Student: The target is YdiZ, a cytoplasmic protein from Erwinia: MSNDAIKQYVVTFHYQEKGLSDLLELASTLTGGGFTTSLKDANGHPHELGSNRFGFISALPAEQVYQLARGLGDKALESLPDVDVEIWPLSHD

The starting design is a 66-residue minibinder: PSAEEVERLIERLERVLKEHPVSPKDKRAVEEQIRRMRAYLEGDPGGISEFDVAIVKKYLRIAESQ

Co-folded model of the target and the binder:
Amino acid sequence: MSNDAIKQYVVTFHYQEKGLSDLLELASTLTGGGFTTSLKDANGHPHELGSNRFGFISALPAEQVYQLARGLGDKALESLPDVDVEIWPLSHD
Amino acid sequence: PSAEEVERLIERLERVLKEHPVSPKDKRAVEEQIRRMRAYLEGDPGGISEFDVAIVKKYLRIAESQ
Repeated sequence: MSNDAIKQYVVTFHYQEKGLSDLLELASTLTGGGFTTSLKDANGHPHELGSNRFGFISALPAEQVYQLARGLGDKALESLPDVDVEIWPLSHD
Repeated sequence: PSAEEVERLIERLERVLKEHPVSPKDKRAVEEQIRRMRAYLEGDPGGISEFDVAIVKKYLRIAESQ
């Protein structure tokens, strides 16, 4: 059995400058793949992640989330983006 | 998002279409986003989220610098 713990990931995309069509396609592709644009803080209030970050709530290991996010980003942007995966809440916040 | 902020963003997007180079693909995306934002100001379903505003602001920063 995989790790049963549900984790909240923040996935940050790094890419060269893109036009509005690409930015919207990235968002549509990620949200269609189960990613979110906000995550809840400790008090249960939504925290908006910004334009290049997405949330993902899953029991999957970080490596699989990384590969999923890279694949969806590649599909949306037609180039393979750099992706960082972290556990929410972020340590530097 | 506030109506005032959305109105200002629409004006900026329209200025980009008029004064800056925009590919045909991006022109269509900008025009559609303007339509959504105007519908939002008129109270129509399918509102504009803070995420939508963040995307538009990011695009504007890039487009206006060119």

Where do they meet?

Tutor: Binder helices 2 and 3 cover a target helix bearing L20, L23 and L24, along with nearby loops. The binder's D26 hydrogen-bonds to the backbone of target L20 and S21, and its K25 forms a salt bridge with target D22. All structures and binding effects here are computed, not measured.

Student: Is predicted binding preserved, improved or reduced following K58F and Y59F in the binder?

Tutor: Preserved, so the starting design stays. On helix 3, position 58 still lies against target Y15 and L23, and 59 against G19 and L20. The lysine's charge and the tyrosine's hydroxyl seem dispensable in this setting.

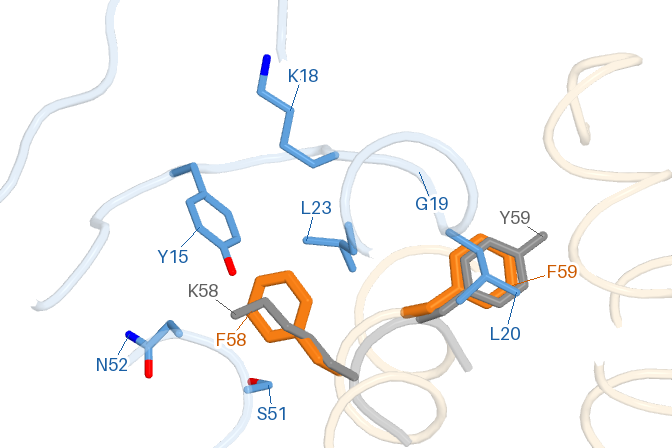
K58F and Y59F near target Y15, G19, L20 and L23, with old side chains gray, new ones orange and target residues blue. Here and below, any dashes link polar atoms that lie close in one sampled model; the text goes by what most predictions agree on, which may be fewer bonds.

Student: Should the K58I, Y59M variant bind less or more avidly than the starting design?

Tutor: Far less avidly, by prediction. It has no reliable placement on the target. Since phenylalanines are tolerated, losing the ring at 59 may matter, but the branched isoleucine at 58 could also be responsible.

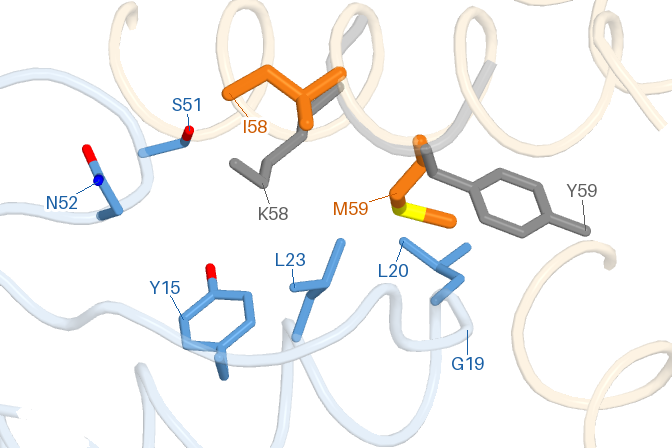
K58I and Y59M, overlaid on the earlier pose near target Y15, L20 and L23.

Student: What do D26L and I55M do to binding?

Tutor: They greatly weaken predicted binding, and no convincing complex emerges. Leucine cannot make aspartate's hydrogen bonds to the target backbone, while methionine may fit differently against target L23 and S51. Their effects can't be separated.

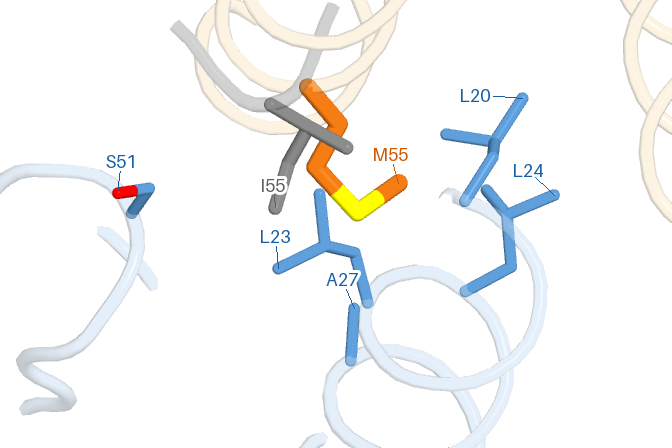
I55M near target L23, L24 and S51.

Student: If the Q33M, A54M variant were built, would it beat the starting design?

Tutor: Most likely, yes, and it becomes the best design so far. On binder helix 2, Q33 only grazes target L20 and L24, whereas M33 rests against L24. On helix 3, A54 just brushes target S51, whereas M54 reaches G50. Longer nonpolar side chains plausibly fill spare room, though neither earns the credit alone. Binder K58 also gains a salt bridge to target E17 and a hydrogen bond to S51, while binder E50 and F51 lose contacts.

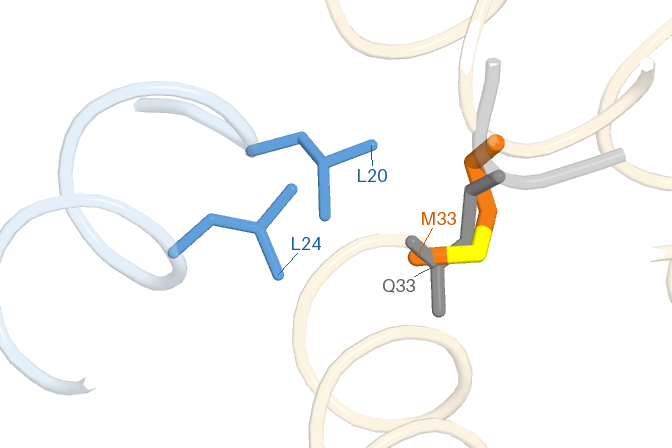
Q33M beside target L20 and L24.

Student: Is binding preserved, improved or reduced following M33W?

Tutor: Sharply reduced in the prediction, with no dependable bound arrangement. A rigid, bulky indole probably cannot fit where flexible methionine meets target L24.

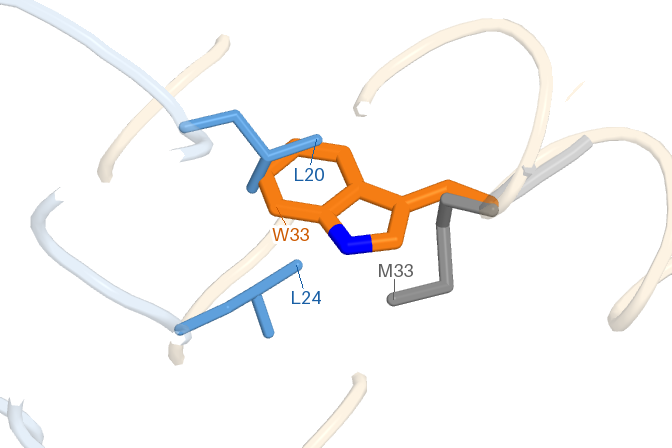
M33W, overlaid on the earlier pose beside target L20 and L24.

Student: Would a variant with D26S, V30T and F51P bind less or more avidly than the best design so far?

Tutor: It is expected to bind much less avidly, and its position is uncertain. Serine shortens the side chain that bonds to the target backbone, threonine brings a hydroxyl to target L20, and proline removes the ring against target A27 and T37 and may distort helix 3. Any of these could hurt.

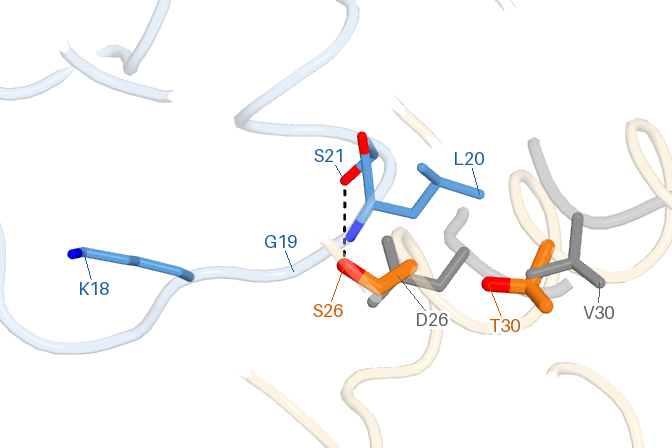
D26S and V30T near target G19, L20 and S21.

Student: What does F51N do to binding?

Tutor: It strengthens predicted binding and is carried forward. Asparagine keeps the contact with target T37 but gives up A27. Binder E50 and M54 now reach target E48, while binder K58 trades its polar bonds for contact with target Y15. Perhaps the smaller, polar residue lets helix 3 settle better.

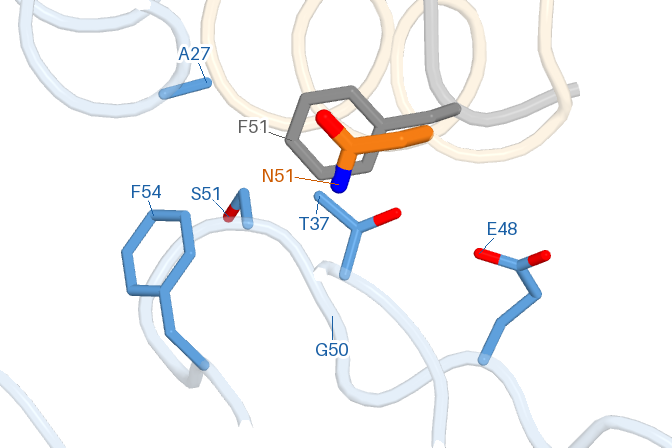
F51N near target A27, T37 and E48.

Student: Would adding E50V, K58R and R61E beat that design?

Tutor: Most likely, yes, so all three are kept. Arginine at 58 gives up target Y15 but forms a salt bridge with E17 while still lying along L23 and S51. Valine at 50 touches target E48 as glutamate does, and position 61 has no lasting contact either way. The salt bridge is the likeliest explanation, though this variant doesn't isolate it.

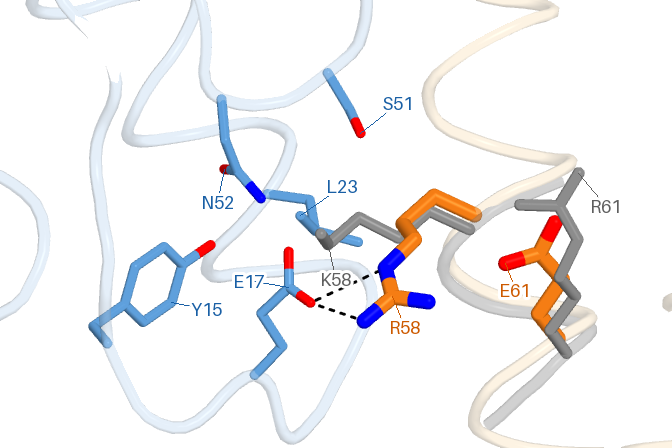
K58R and R61E with target Y15, E17, L23 and S51.

Student: Is binding preserved, improved or reduced following the reversal V50E?

Tutor: Preserved, as modelled, and valine stays. Both side chains meet target E48, so E50V probably contributes little to the previous gain.

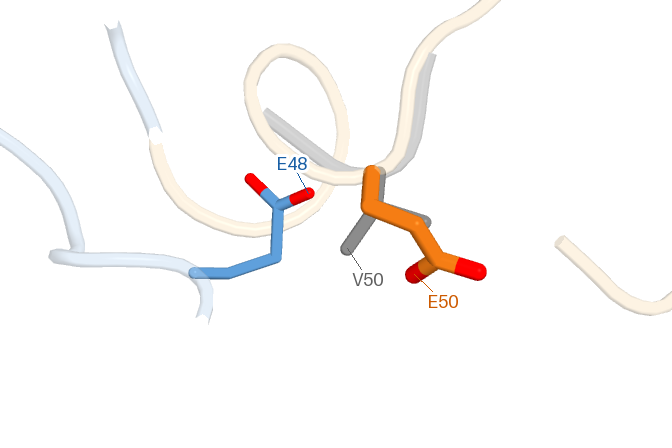
V50E beside target E48.

Student: Does the D52Y variant bind less or more avidly?

Tutor: Far less avidly, by prediction. On helix 3, D52 skims target L24, while tyrosine finds no stable partner. Helix 2 contacts rearrange: K25 loses its salt bridge to target D22, A29 leaves target S21, and target L20 packs against binder D26 and M33 in place of V30. The large ring may disturb the interface indirectly.

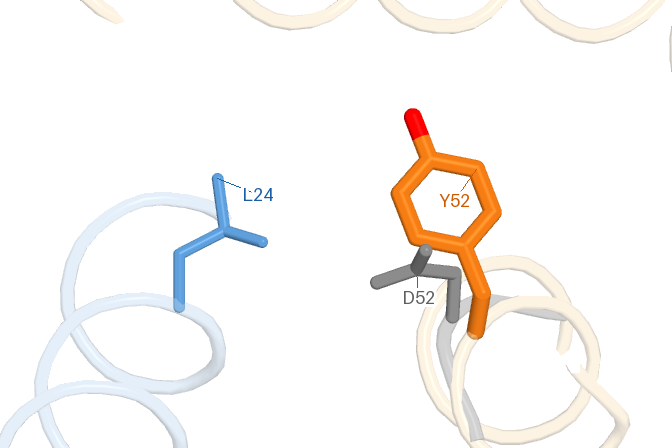
D52Y near target L24.

Student: What does S49T do?

Tutor: Nothing notable; predicted binding holds steady, and serine stays. This binder loop position makes no sustained contact with the target as either residue.

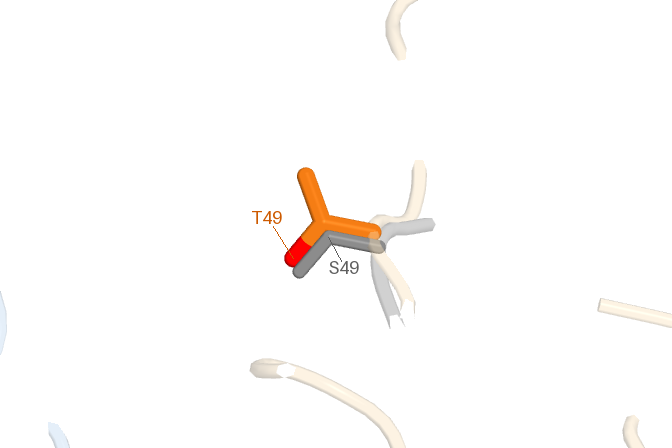
S49T, with no target residue close enough to draw.

Student: Assuming the I55E variant were built, would it beat the best design so far?

Tutor: Probably not; it would fall far short. Glutamate keeps isoleucine's contacts with target L23, L24 and S51, and even adds a hydrogen bond to S51. Burying a charge beside two leucines likely costs more than that bond repays.

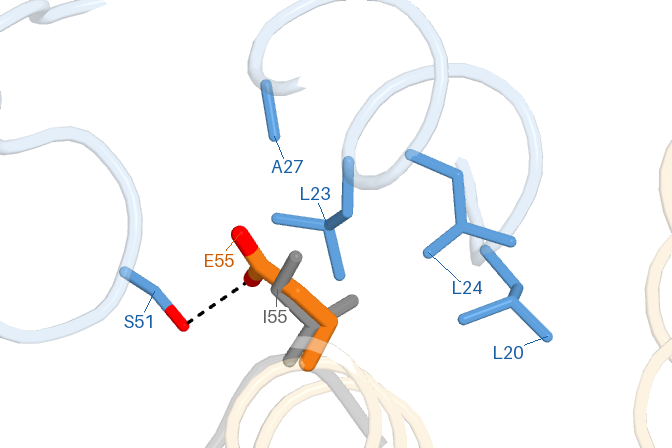
I55E among target L23, L24 and S51.

Student: Is binding preserved, improved or reduced following D52L?

Tutor: Predicted binding is preserved, and aspartate stays. Leucine likewise only brushes target L24. That suggests tyrosine's trouble here is its size or shape, rather than the lost charge.

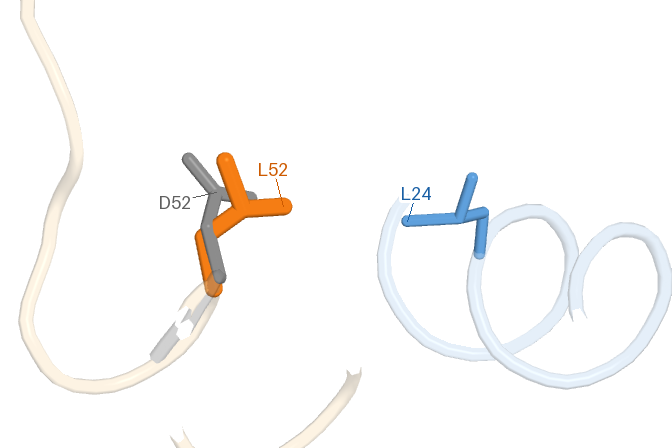
D52L near target L24.

Student: Would V30E, N51H and I62H together bind less or more avidly?

Tutor: Much less avidly, as computed. Position 30 still meets target L20, now with a charge. Histidine at 51 keeps target T37 and adds S51, while histidine at 62 nearly loses target E17. Binder D26 also loses its hydrogen bond to target L20, and binder R58 leaves target L23. I suspect the charge against leucine, but the replacements are confounded.

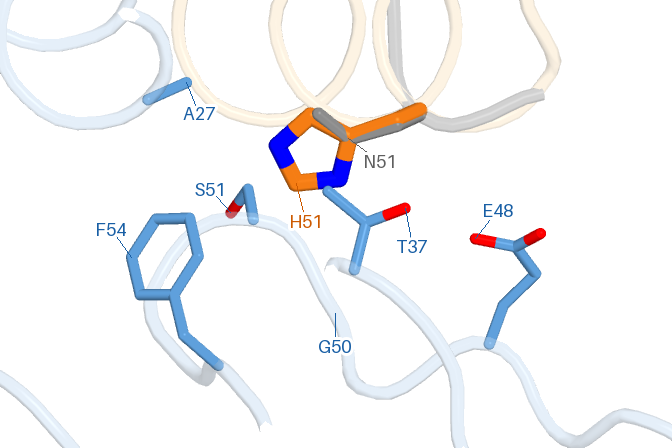
N51H near target T37 and S51.

Student: What does the reversal R58K do to binding?

Tutor: It weakens predicted binding, so arginine stays. Lysine loses the salt bridge to target E17 and scarcely reaches L23 and S51. This isolates a benefit of arginine, whose longer reach and broad charged tip may allow pairing and packing at once.

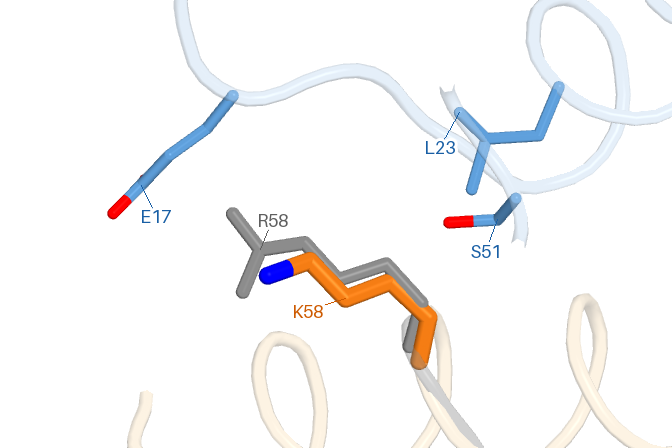
R58K near target E17, L23 and S51.

Student: Would a variant with V30F, I55R and R58N beat the best design so far?

Tutor: Probably not; it would fall far behind, and no trustworthy pose emerges. Phenylalanine may crowd target L20, arginine brings charge to target L23 and L24, and asparagine cannot form a salt bridge with target E17. The blame can't be divided.

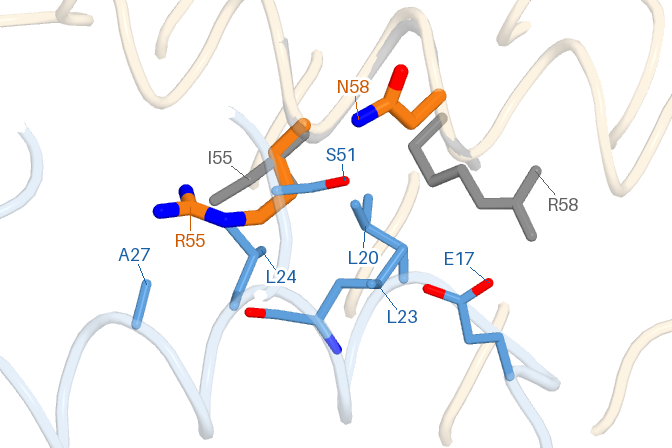
I55R and R58N, overlaid on the earlier pose near target E17, L23 and L24.

Student: Which design is best overall?

Tutor: The one carrying Q33M, E50V, F51N, A54M, K58R and R61E. It has a confidently modelled interface and is predicted to bind far better than the start: PSAEEVERLIERLERVLKEHPVSPKDKRAVEEMIRRMRAYLEGDPGGISVNDVMIVKRYLEIAESQ

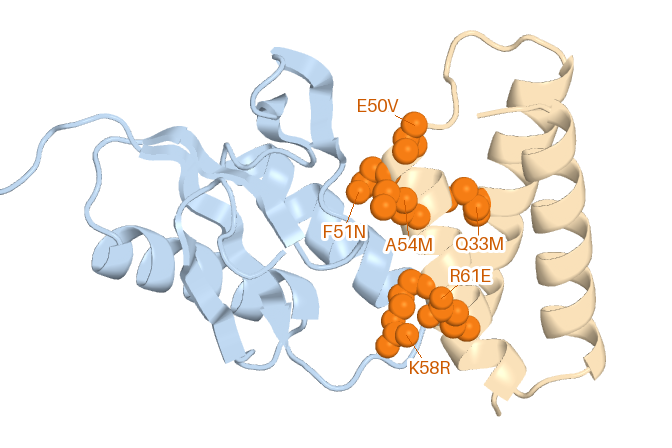
The final complex, with the target pale blue, the binder pale orange and side chains that differ from the start as orange spheres.

Student: So what does this target want from a binder?

Tutor: The predictions favor hydrophobic cover for the target's L20, L23 and L24, supplied by binder A29, V30, M33, I55 and an aromatic ring at 59, with M54 against the target's G50 loop. Around that, they favor arginine at binder 58 for target E17, and asparagine over phenylalanine at binder 51. The best design also retains D26 for the target backbone and K25 for target D22, though neither is changed alone.

Binder positions 49 and 50 tolerate the replacements tried. The predictions argue against bulky rings at 33 and 52 and against charge at 55, and, less certainly, against charge or bulk at 30.